# A nanobody against ribosome-binding factor A

The target is ribosome-binding factor A from a Deltaproteobacteria bacterium.

Target sequence: MHPYRRADRVAPLIQGEIARMLERGELHDPRLKKITITRVAMTDDLKLAKVYFSLIGVAAEVEEAKKGLASAKGLIKKSIGRNVYLRYVPEVEFHHDKGLEYSQRVDDLIKKIHEQDEHNPENK

Starting nanobody (VHH), numbered sequentially along the chain: EVQLVESGGGQVETGGSLRLSCQASGSILGLILTAWFRQRPGKEREFVATIIGAGGYTTYGSSVKGRFTISRDNAKSTVYLQMNSLKPEDTAVYYCYALKGNRDSWGQGTQVTVSS

A model of the two together, with the target as the first chain:
Amino acid sequence: MHPYRRADRVAPLIQGEIARMLERGELHDPRLKKITITRVAMTDDLKLAKVYFSLIGVAAEVEEAKKGLASAKGLIKKSIGRNVYLRYVPEVEFHHDKGLEYSQRVDDLIKKIHEQDEHNPENK
Amino acid sequence: EVQLVESGGGQVETGGSLRLSCQASGSILGLILTAWFRQRPGKEREFVATIIGAGGYTTYGSSVKGRFTISRDNAKSTVYLQMNSLKPEDTAVYYCYALKGNRDSWGQGTQVTVSS
């Protein structure tokens, strides 16, 4: 199956660019340390990118991540403009990907991660 | 769905080192996390180490902290487990694990045997 929509071809490129910025530490915001960009949805005219993120953490951490992403929006758009070859840099919206449900094994892993976070001074 | 293939297992003497590799299908930057678990003889599968998010936050199980290091090479879509100061108690099948969206994936495992 071959997609004919340019938006479907561009969205993964935007997702990859934002993920690389996070991986390289280019955003310099500790509130974004544990997030993952799970998908990007583009409008057909390529003027808007809806960027979905997930975070393994409590509700307060999700709210702080939203603030961090909002603060980083300008830098993110600038990087998209430089590294994703589009005629116009799209407007960017950030959305929490709320629909994820995890198996018991993942829930157990999440609990162990939170226990280690409480005892790891590098994460505080 | 992410396909995971482990390698690097084998036999090593107490105090030795091994590096396990886990090759993932596709990019690992979009994964919510990747992790290593192990199953020791007669025991249930237990957590070893994980890398979370695109920023690469790491944490470890208490029995391996300070001896094992999880890392990744995003260009190669590979996750590593460097195991140093190995003990006979580290003898196990080691499994690579990935979470993408709400779906988990497991590798088939690689055997590590630490002799006295």

All structures here are computed, and every statement about binding is a prediction drawn from them, with no measurement behind it.

## CDR1 side chains and loop glycines

Grafting G30I onto the starting nanobody greatly improves its predicted grip on the target. In the binder's CDR1, G30 only grazes target Q15, T36 and I37, whereas I30 rests against the helical Q15. Glutamine has a polar tip, but its methylene groups offer a surface for a nonpolar neighbour. Isoleucine probably fills space that glycine leaves empty, and it may also restrain the loop. This design becomes the incumbent, the best so far and the base for further mutations.

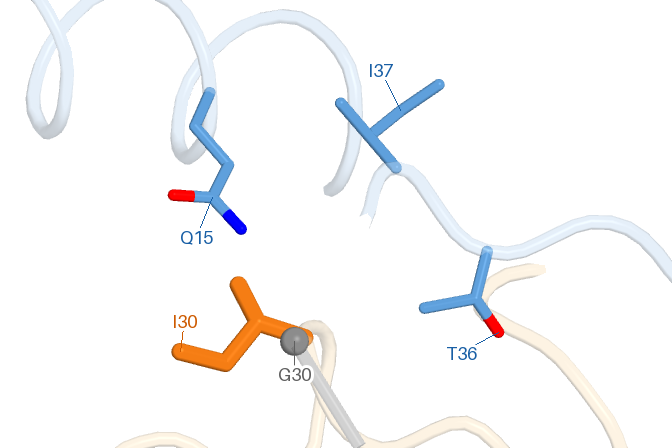
G30I beside target Q15, T36 and I37, with the old side chain in gray, the new one in orange and the target's residues in blue. Throughout, dashed lines are the polar contacts of just the one model drawn; the text follows the consensus of the predictions, so the two can differ.

With L33A, the modelled interaction is essentially undisturbed. L33 in CDR1 leans on target L109, while the shorter alanine only skims that residue and target I56. Elsewhere, binder L99 shifts from target Y102 to L100. Either the leucine contributes little or the rearrangement makes up for its loss. The incumbent keeps L33.

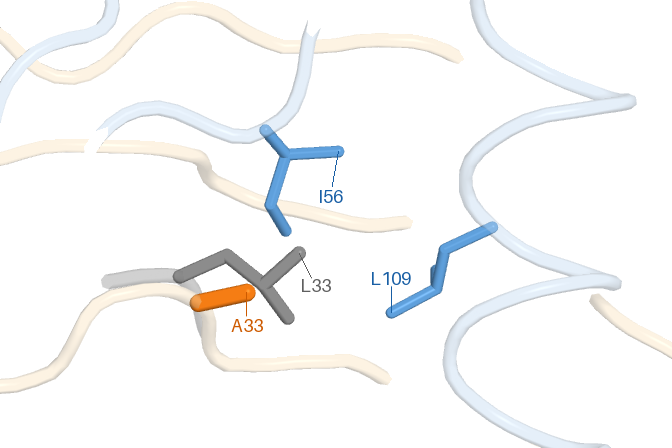
L33A with target I56 and L109.

The pairing of G55A and G101N seems, in the prediction, to help binding. In CDR2, G55 lies at the fringe of target L22, E23, K33 and I35, and A55 settles against K33, whose long aliphatic stem suits a methyl group. In CDR3, position 101 remains marginal, trading faint contact with target L100 and Y102 for faint contact with T38 and L100. The alanine makes the more visible change, but neither mutation is tested alone, so the credit cannot be assigned. Both pass into the new incumbent.

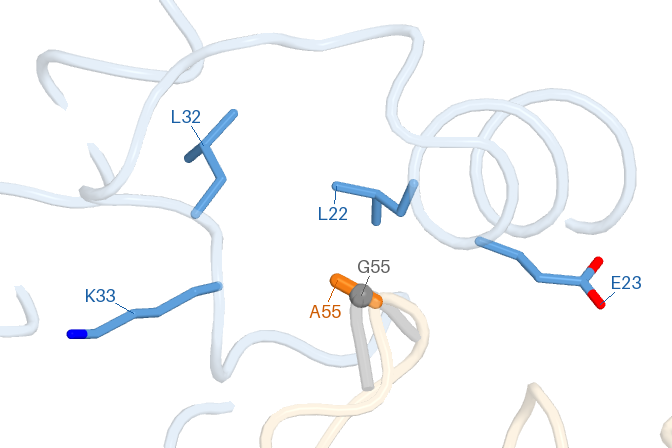
G55A with target L22, E23, L32 and K33.

The next design combines I32H and T50F, and it is predicted to be a looser binder than the incumbent. Binder I32 sits against target I56 and L100. Histidine keeps those contacts and adds a hydrogen bond to target S54. In CDR2, F50 presses on target I113, which T50 hardly reaches. These apparent gains do not explain the decline. Partly burying a polar imidazole may cost more than its hydrogen bond repays, or the phenyl ring may crowd its surroundings. Neither mutation is kept.

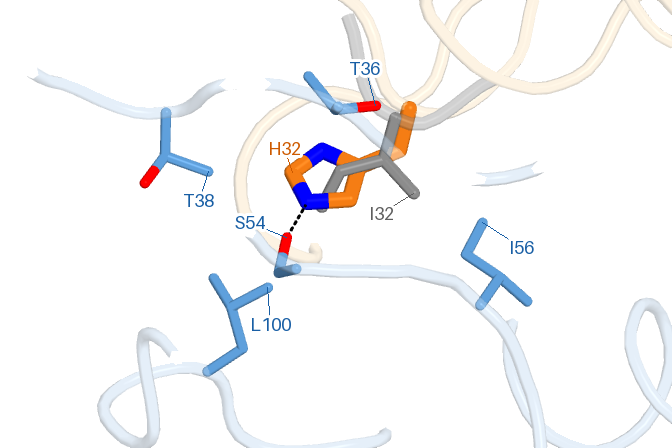
I32H with target T36, T38, S54, I56 and L100.

## In and around the CDR2 loop

Introducing G53S and Y97I into the incumbent sharply loosens its predicted grip. Binder G53 lies lightly along target K34, I35 and T36, and Y97 in CDR3 brushes target V106 and L109. The mutant cannot be placed reliably on the target, so its contacts are unknown. Position 53 may need the small size or backbone freedom of glycine, but the loss of the aromatic ring at 97 could also be responsible. The incumbent stands.

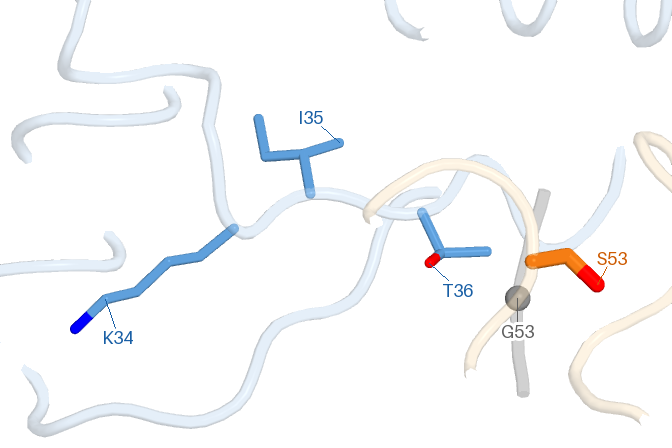
G53S with target K34, I35 and T36.

Due to G56F, the modelled interaction is severely undermined. G56 in CDR2 has only glancing contact with target K33 and K124, and with phenylalanine there the complex has no dependable predicted arrangement. A glycine that touches little does not necessarily mark free space, since it may be allowing a backbone bend that other residues resist. G56 stays.

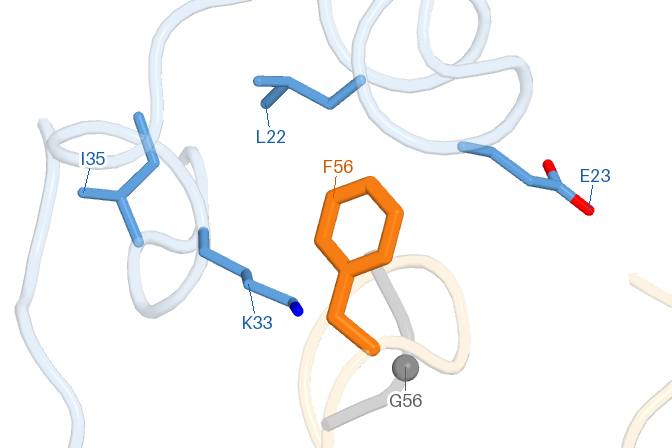
G56F with target L22, E23, K33 and I35.

Together, L29S and Y57S seem to hurt predicted binding badly. In the incumbent, L29 of CDR1 covers A19 and E23 on a target helix, and Y57 of CDR2 lies against target K33, K34 and K124. Serine is too short to replace either surface, and no trustworthy binding geometry emerges. Lost packing is a plausible cause, although the share of each mutation is unknown. Both are dropped.

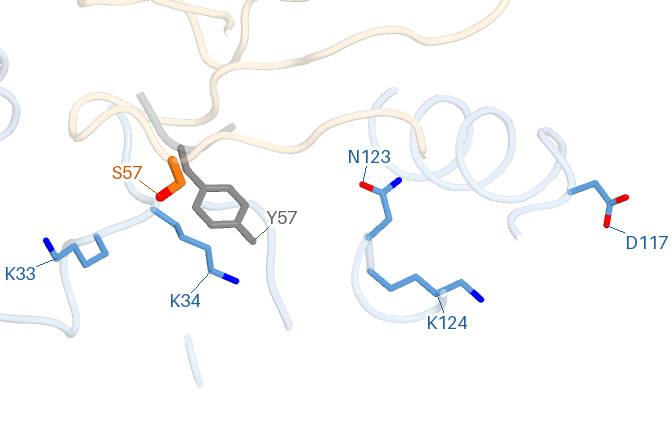
Y57S with target K33, K34, D117, N123 and K124.

Y57R and L99I are evaluated next, and the result is expected to bind far more loosely than the incumbent. Binder R57 stays against target K33 and K34, gives up the tyrosine's contact with K124 and forms a salt bridge with target D117. In CDR3, I99 meets target Y102, where L99 only skirts target I56 and V106. Meanwhile, binder A54 loses its contact with target A19. That loss suggests a shift in how CDR2 is seated, which a salt bridge competing with water may not repay. Either mutation could be the cause, and neither is carried forward.

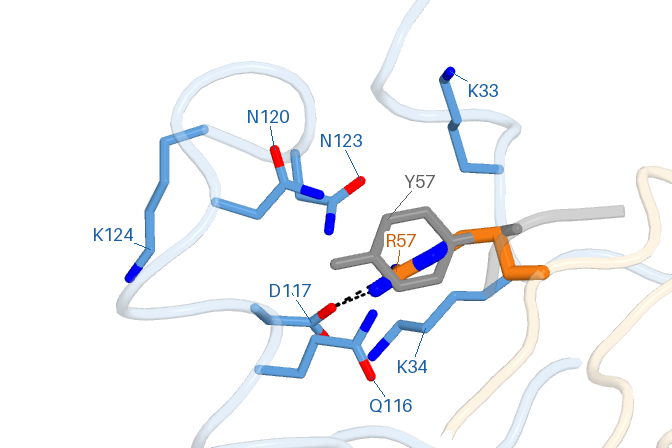
Y57R with target K33, K34, Q116, D117, N120, N123 and K124.

Placing G53Y on the incumbent greatly weakens its computed hold on the target. The light contact of G53 with target K34, I35 and T36 gives way to a complex too uncertain to interpret. Here the mutation stands alone, so the damage traces to position 53. Taken with the earlier serine design, it suggests that the loop passes too close to this target strand, or bends too tightly, to accept a side chain. The glycine is retained.

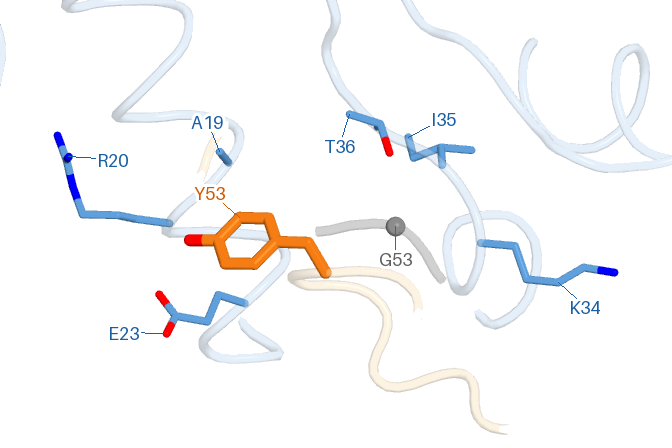
G53Y laid onto the incumbent's pose, with target A19, R20, E23, K34, I35 and T36.

Through G56N, the predicted interaction is strongly undermined. N56 finds no lasting partner to replace the glycine's faint contacts with target K33 and K124, and binder A54 again parts from target A19. Asparagine often substitutes for glycine in turns, yet here it is poorly tolerated, as phenylalanine is. The likely inference is that G56 supports a loop shape that positions its neighbours. The incumbent is unchanged.

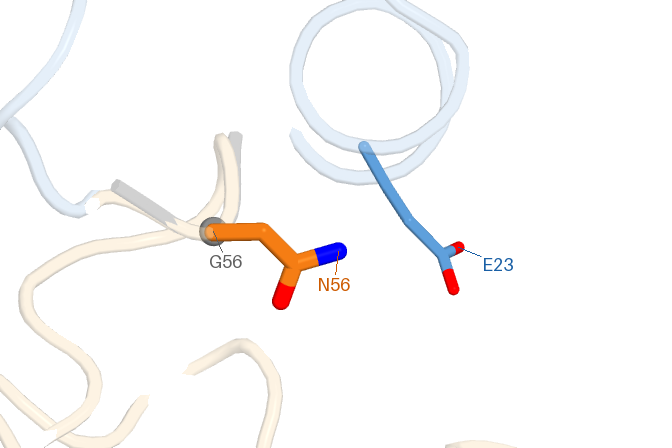
G56N with target E23.

## CDR1 and CDR2 along the target's helices and strands

The combination of I30T and L33F appears to hurt modelled binding. Binder T30 only brushes target Q15 and T36, giving up the firm contact of I30 with Q15. Binder F33 keeps the contacts that L33 now makes with target I56 and L109, and it extends to V106. The decline fits the earlier benefit of isoleucine at 30, though a cost from the larger ring at 33 cannot be excluded. The design is set aside.

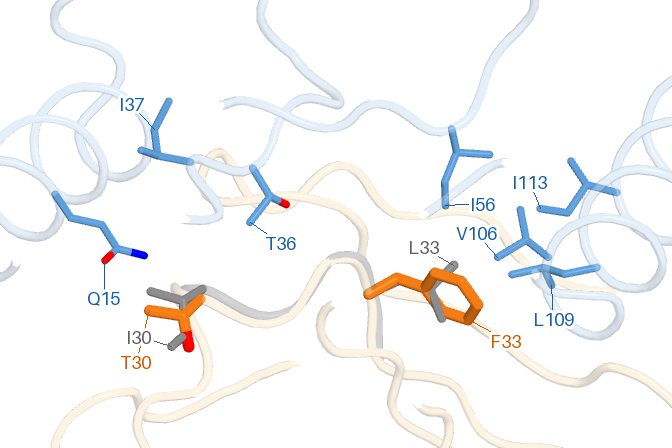
L33F and I30T with target Q15, T36, I37, I56, V106, L109 and I113.

The design carrying I30S and A55R is predicted to be a much looser binder than the incumbent. Binder S30 retains only slight contact with target Q15, T36 and I37. Binder R55 keeps the alanine's contact with target K33, reaches target L22 and hydrogen-bonds to the backbone of target D29. However, binder A54 no longer rests on target A19, nor binder N74 on target E23. The long arginine may gain its contacts by displacing the binder from the helix, while serine gives up packing on that same helix. The two effects cannot be separated, and both mutations are discarded.

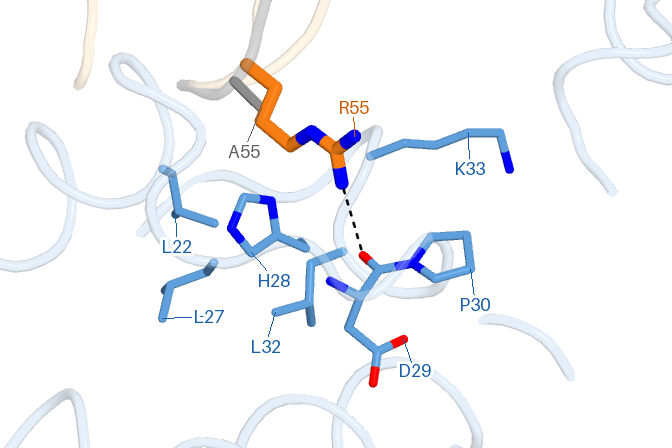
A55R with target L22, L27, H28, D29, P30, L32 and K33.

Grafting L29Y and A55V onto the incumbent greatly loosens its expected grip. Both enlarge side chains that already meet the target, L29 at target A19 and E23, and A55 at target K33. The prediction yields no credible placement for the mutant, so crowding at either site remains a conjecture. The incumbent keeps L29 and A55.

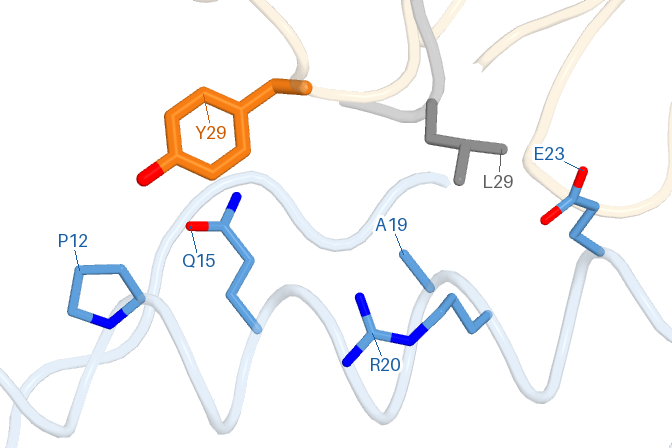
L29Y laid onto the incumbent's pose, with target P12, Q15, A19, R20 and E23.

Due to A54Y, the computed interaction is heavily undermined. Binder A54 tucks its methyl group against target A19 and L22 while its backbone hydrogen-bonds to that of target I35. With tyrosine, the binding geometry is unresolved. A bond between backbones requires a close approach, and a large ring probably cannot fit without forcing the chains apart. A54 remains.

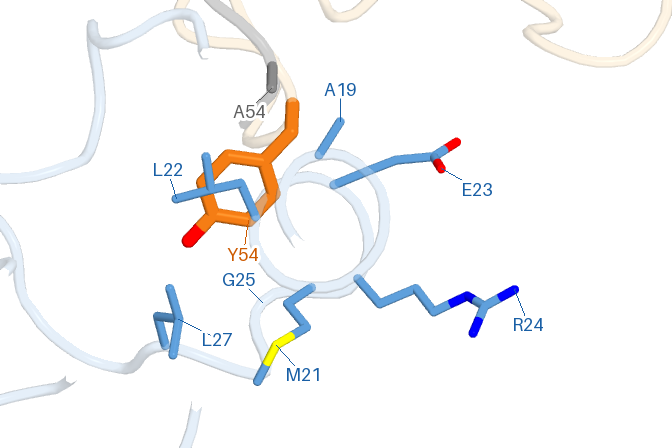
A54Y laid onto the incumbent's pose, with target A19, M21, L22, E23, R24, G25 and L27.

On its own, L29Y seems to do great harm to predicted binding. Binder Y29 still meets target A19 but loses the leucine's contact with E23. A branched aliphatic side chain may follow this helical surface better than a flat, rigid ring. The mutation is thus enough to produce a large loss without A55V, whose own effect remains unknown. The leucine stays.

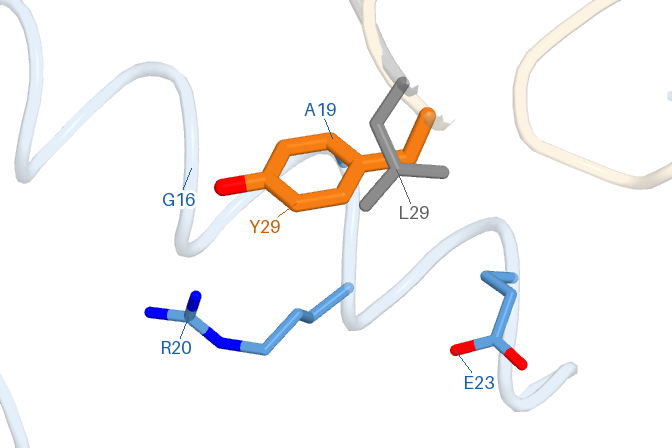
L29Y with target G16, A19, R20 and E23.

When I52Q is evaluated, the resulting nanobody is predicted to bind more tightly than the incumbent. In CDR2, I52 lies against target K34 and I113. Q52 keeps K34, exchanges I113 for target I56 and hydrogen-bonds to the backbone of that strand residue. Binder I32 also gains contact with target T38. Glutamine probably suits the site because its methylenes preserve packing while its amide satisfies a backbone group. The mutation is kept.

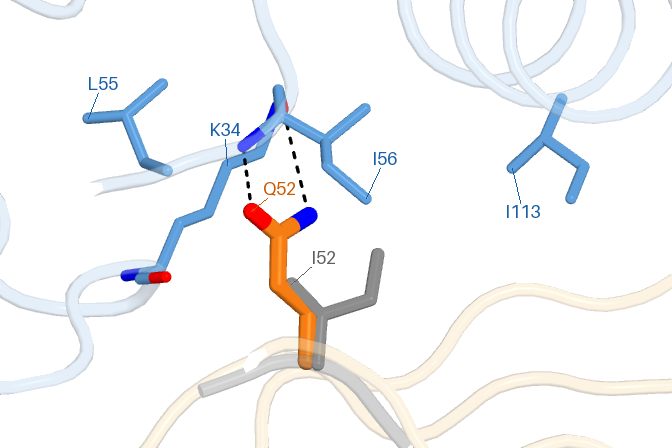
I52Q with target K34, L55, I56 and I113.

## The interface as a whole

The best design carries G30I, I52Q, G55A and G101N. It is predicted to bind far better than the starting nanobody, and its interface is modelled with confidence.

Final sequence: EVQLVESGGGQVETGGSLRLSCQASGSILILILTAWFRQRPGKEREFVATIQGAAGYTTYGSSVKGRFTISRDNAKSTVYLQMNSLKPEDTAVYYCYALKNNRDSWGQGTQVTVSS

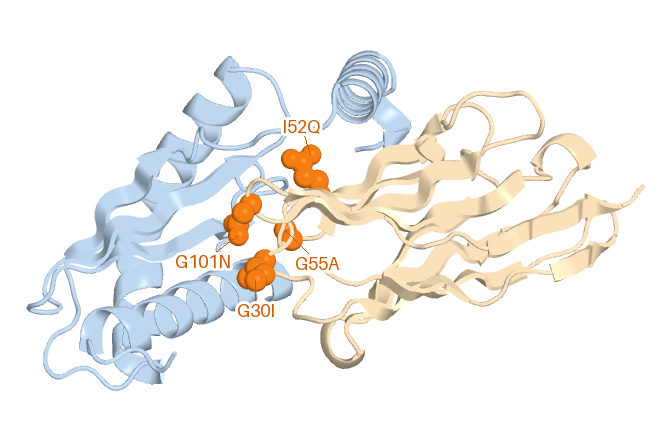
The final complex, with the target in pale blue, the binder in pale orange and the side chains that differ from the start as orange spheres.

The predictions favor a binder that fits closely against the target helix from Q15 to E23 and the stretch from K33 to T38. In CDR1, they favor aliphatic side chains, with leucine at 29 over target A19 and E23 and isoleucine at 30 against Q15. Binder I32 lies among target T36, T38, I56 and L100, and the backbone of binder L31 hydrogen-bonds to T36. Position 33 is more forgiving and accepts alanine.

In CDR2, the favored pattern is a compact loop between two longer residues. Glutamine at 52 reaches the target backbone, glycines remain at 53 and 56, and alanine at 54 pairs its backbone with target I35. Alanine at 55 rests on target K33, and tyrosine at 57 lies along K33 and K34 while hydrogen-bonding to D117, although the evidence for these two choices comes only from paired mutations. Around this core, binder N74 hydrogen-bonds to target E23, and binder F37, Y97, L99, N102 and W106 cover the target patch formed by L100, Y102, V106 and L109.

The predictions disfavor replacing binder G53 or G56 and placing tyrosine at 29 or 54. Designs with small polar residues at 29, 30 or 57, or arginine at 55 or 57, also fare poorly, always alongside a second mutation. Against this target, a new hydrogen bond or salt bridge appears worthwhile only when the close fit of the loops is preserved.